# Swapping side chains on a nanobody against a plasmid stabilization protein

The target is a plasmid stabilization protein from Pseudomonadota.

Target sequence: MPSYRIEIAKQAQKQLRRLPVRVQENIAEKIAILGINPVNPGLDIKRLVNNPLGEFRLRVGNYRVIFNRDDTIRIIQIILIGHRKLIYK

Starting nanobody, numbered sequentially rather than by an antibody scheme: QLQLVESGGGLVQAGGSLRLSCTASGSYSVMGWFRQGPGKEREFVAYITASGDSTYYADSVKGRFTISRDNAKNTLYLQMNSLKSEDTAVYYCAAFSIFGKDPQVWGKGTRVTVSS

Every structure and outcome here is computed, not measured.

## Y47I

Is Y47I likely to hurt the interaction with the target?

Prediction: No, it should help, and this variant becomes the running best.

The binder's framework Y47 rests against target I33 and I36 and hydrogen-bonds to N40. Isoleucine keeps only I36, but the nanobody shifts, and its S51 gains hydrogen bonds to target E25. The smaller side chain may let the binder settle more comfortably along the helix.

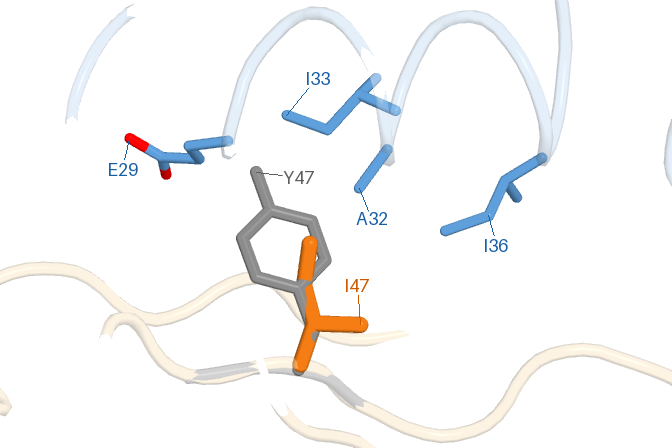
Y47I near target E29, A32, I33 and I36, with the old binder laid onto the new pose (old side chain gray, new orange, target blue). Here and below, any dashes link polar atoms that lie close in one sampled model; the description keeps to bonds found in a majority of the models.

## T49Y+G100T

Is binding worse or better with T49Y+G100T?

Prediction: About the same, so the running best stays.

In the binder's CDR2 loop, tyrosine keeps target E29 but loses E25. In CDR3, threonine gives up glycine's backbone hydrogen bond to target Q13. A new backbone bond between binder K101 and target I8 may help offset these losses.

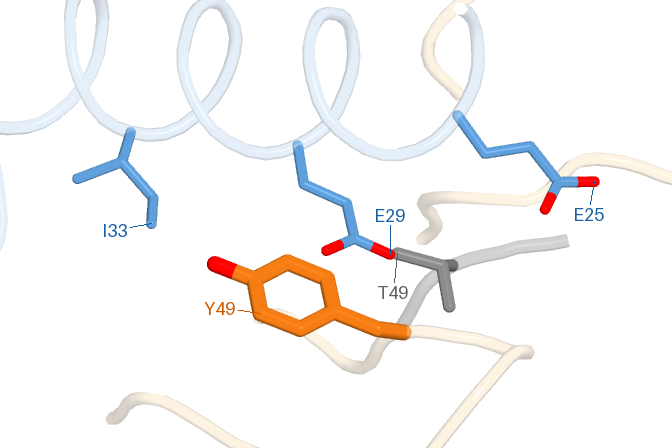
T49Y beside target E25, E29 and I33.

## S51N+Q104V

How does S51N+Q104V change binding?

Prediction: It erodes binding.

Binder S51 hydrogen-bonds to target E25, and binder Q104 to the backbone of target Y4 and I6. Neither replacement holds a steady contact. Valine's side chain cannot hydrogen-bond, though either swap could be responsible.

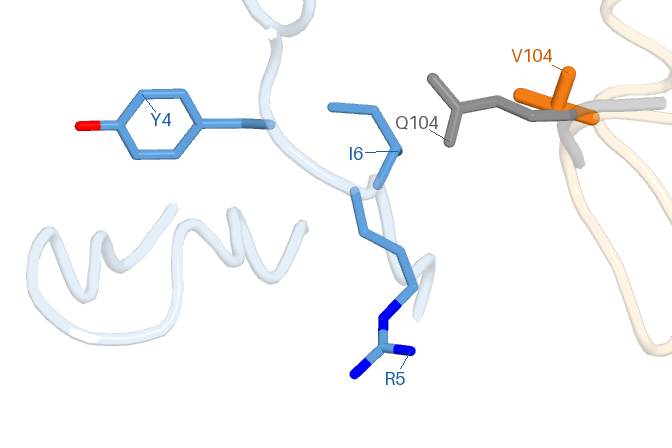
Q104V beside target Y4, R5 and I6.

## P103E+Q104L

Would P103E+Q104L weaken the interaction?

Prediction: Yes, probably by a lot.

Binder P103 lies against the target strand at I6 and I8, next to Q104's hydrogen bonds. The variant cannot be placed reliably, so its contacts are unknown. Removing both a rigid proline and an amide may unsettle this end of CDR3.

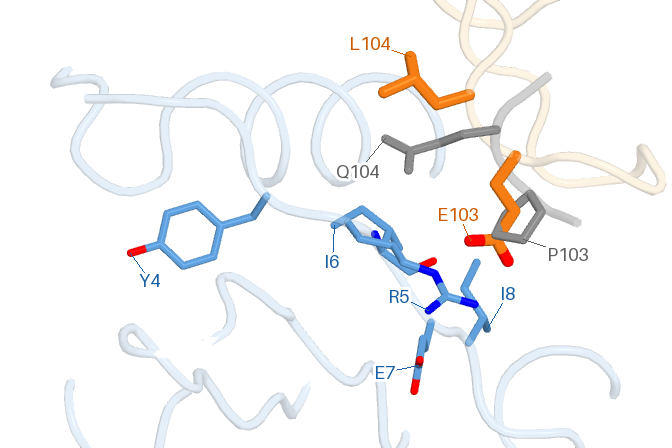
P103E+Q104L along target Y4 through I8.

## S51T

Does binding get worse or better with S51T?

Prediction: Worse.

Threonine keeps both of serine's hydrogen bonds to target E25 and adds some packing against it. The contacts don't explain the decline.

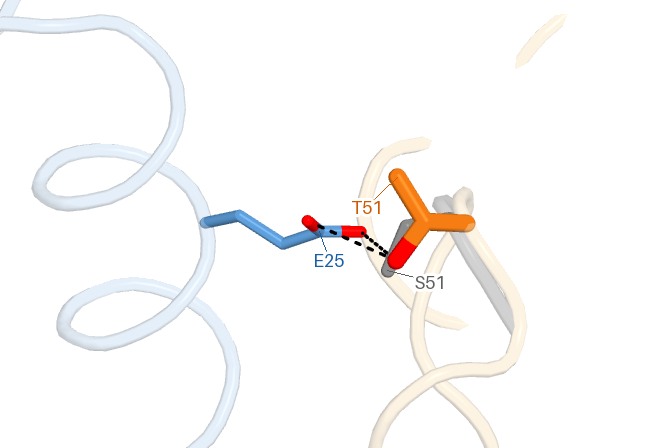
S51T beside target E25.

## I47Y+A50G

What does I47Y+A50G do to binding?

Prediction: It erodes binding sharply.

In the running best, binder I47 touches target I36, and the backbone of binder A50 bonds to target E25. The variant has no dependable pose. Since the starting design docks with Y47, added flexibility from glycine may contribute, alone or with the tyrosine.

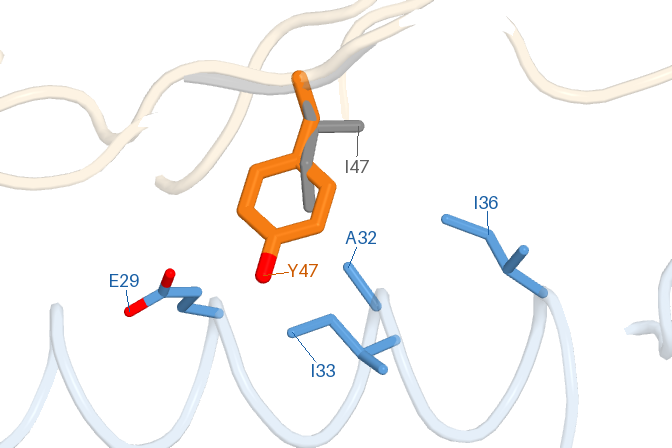
I47Y near target E29, A32, I33 and I36, with the variant laid onto the earlier design's pose.

## S29N+T49N

Is S29N+T49N likely to harm the interaction?

Prediction: No, it should help, and both swaps join the running best.

In CDR1, binder S29 only grazes target E25 and A28, whereas the longer asparagine sits against A28. Binder N49 keeps target E29 but loses E25, which binder A50 now leans on. A closer fit along the helix is plausible, but neither swap can take sole credit.

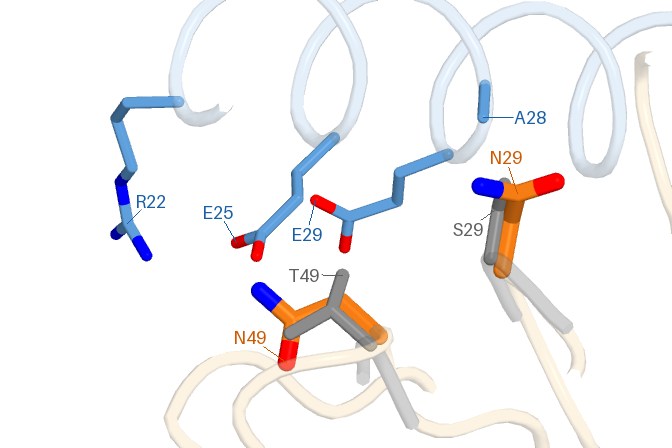
S29N+T49N near target R22, E25, A28 and E29.

## N49T+Q104N

Is binding worse or better with N49T+Q104N?

Prediction: Better. The running best now carries S29N+Y47I+Q104N.

Binder position 49 returns to threonine, still touching target E29. At 104, the shorter amide bonds to the backbone of target I6 instead of Y4 and lies against R5 and I6. Binder F96, I98 and F99 gain contacts with target I8, Q13 and Q24, respectively, suggesting that the pair of swaps seats CDR3 better.

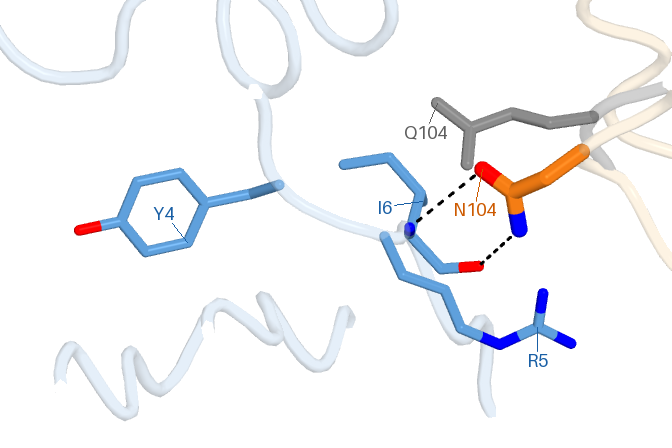
Q104N beside target Y4, R5 and I6.

## I47Y+F99E

How does I47Y+F99E affect binding?

Prediction: It weakens binding.

The binder's F99 ring spreads across target Q13, L16, R17 and Q24. Glutamate replaces all that with a salt bridge to R17, while binder Y47 adds target I33. The lost ring packing may outweigh these gains, though tyrosine has already fared worse at 47.

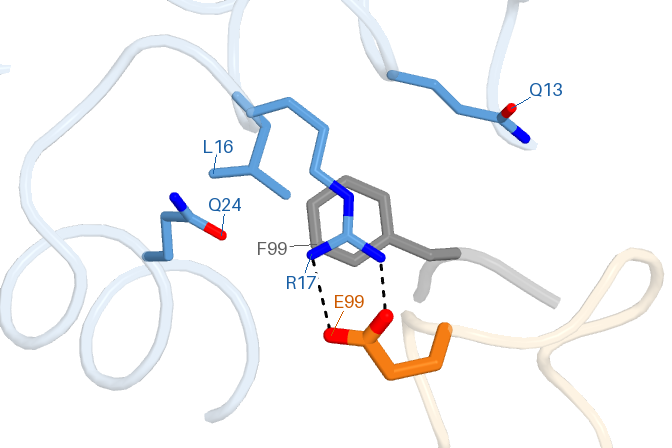
F99E among target Q13, L16, R17 and Q24.

## F99N+G100S

Should we expect F99N+G100S to hurt the interaction?

Prediction: Yes, it likely does.

Binder N99 merely brushes the patch that phenylalanine covers. Binder S100 gains a backbone hydrogen bond to target Q13, apparently too little to replace a broad nonpolar surface.

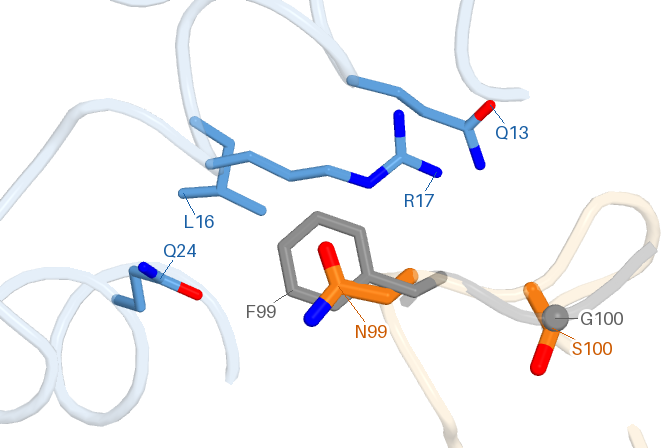
F99N+G100S among target Q13, L16, R17 and Q24.

## S51T+I98V

Does S51T+I98V make binding worse or better?

Prediction: Far worse.

Binder T51 only skims target E25. Binder V98 keeps isoleucine's contacts with target I8, L16 and A28 but loses the backbone bond to Q13, and binder F96 and P103 both lose target I8. The shorter side chain may loosen CDR3, although S51T is also unfavorable alone in an earlier design.

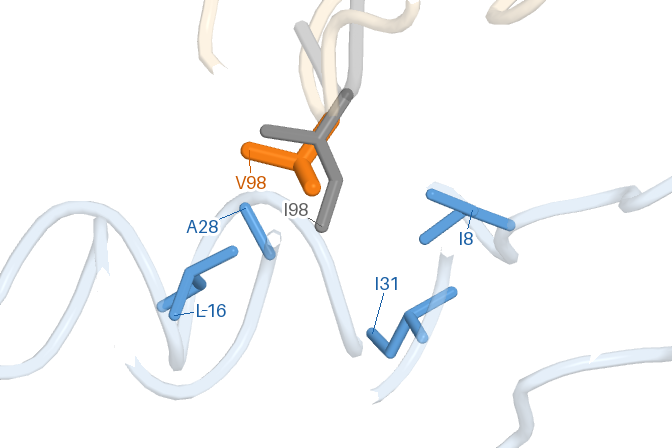
I98V among target I8, L16, A28 and I31.

## D102N

How does D102N change binding?

Prediction: It erodes binding.

Binder D102 makes only glancing contact with target R5, and asparagine has no steady partner. Neighboring P103 and N104 lose target I8 and R5, respectively. The negative charge may attract the arginine or help shape the loop.

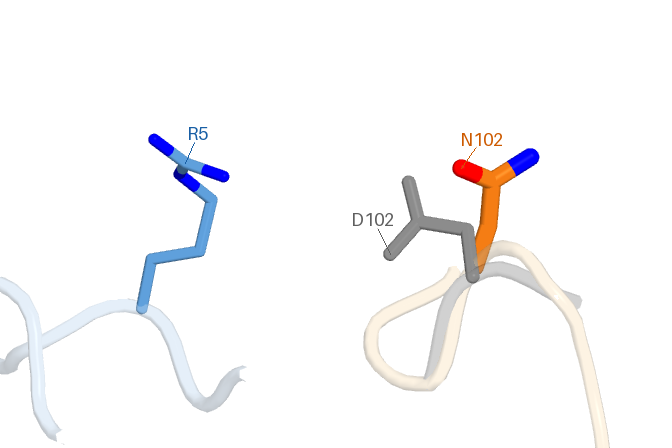
D102N beside target R5.

## T49H+P103S

Is T49H+P103S likely to damage the interaction?

Prediction: Yes, probably severely.

Binder T49 and P103 rest on target E29 and I8, respectively, and with both replaced, no trustworthy pose emerges. This echoes P103E+Q104L and suggests that proline braces CDR3, though neither variant isolates it.

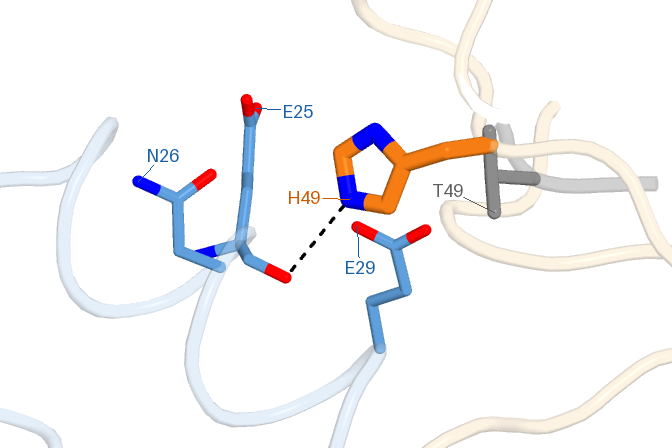
T49H near target E25, N26 and E29.

## F99D

Is binding worse or better with F99D?

Prediction: Worse.

Aspartate forms a salt bridge with target R17 but gives up the ring's packing on Q13, L16 and Q24. This lone swap is direct evidence that the patch favors phenylalanine, probably for its nonpolar bulk, over a small complementary charge.

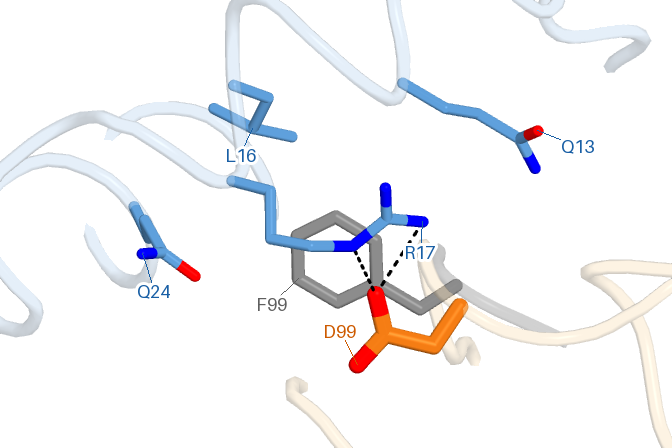
F99D among target Q13, L16, R17 and Q24.

## F96I+F99E

What happens to binding with F96I+F99E?

Prediction: It weakens.

Binder F96 spans from the target's strand (I6, I8) to its helix (A28, I31, A32), while isoleucine reaches only A32. Binder E99 hardly meets target R17. Losing both rings probably leaves the nonpolar surface poorly covered.

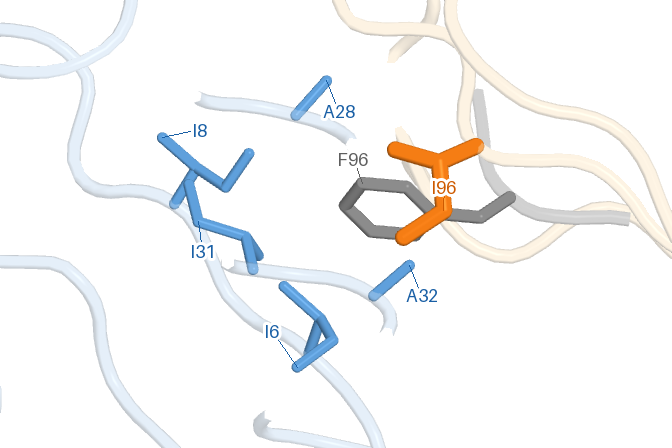
F96I among target I6, I8, A28, I31 and A32.

## T49S

Would T49S hurt the interaction?

Prediction: Yes, it likely would.

Without threonine's methyl group, binder S49 scarcely reaches target E29. Farther away, binder I98 loses its bond to target Q13, and binder N104 its packing on the strand. That methyl may help steady the whole pose.

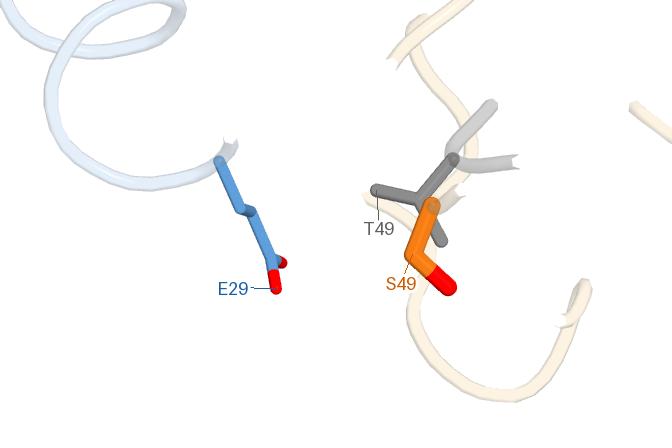
T49S beside target E29.

## The final design: S29N+Y47I+Q104N

The overall best is predicted to bind far better than the start, with moderate confidence in its modelled interface.

Final sequence: QLQLVESGGGLVQAGGSLRLSCTASGSYNVMGWFRQGPGKEREFVAIITASGDSTYYADSVKGRFTISRDNAKNTLYLQMNSLKSEDTAVYYCAAFSIFGKDPNVWGKGTRVTVSS

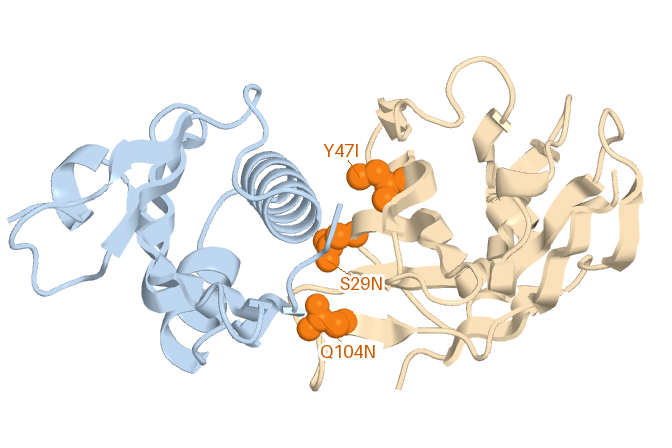
The final complex, with the target pale blue, the binder pale orange and side chains that differ from the start as orange spheres.

## What this target wants

The predictions favor a hydrophobic CDR3 core: binder F96 bridging strand and helix, I98 against target I8, L16 and A28, and F99 over the patch around target L16 and R17. Beside that core, they favor keeping binder D102 and P103, with a short amide at 104 bonding to the target backbone.

Along the helix, they favor isoleucine over tyrosine at binder 47, facing target I36, and threonine over serine at 49, facing target E29. Binder N29 fits against target A28, though it is never tested alone.

They disfavor acidic or small polar residues at binder 99, even when a salt bridge forms, and threonine at 51. Variants that shrink 96 or 98, remove P103, put glycine at 50 or make 104 nonpolar also fare worse, although each carries a second swap that may share the blame.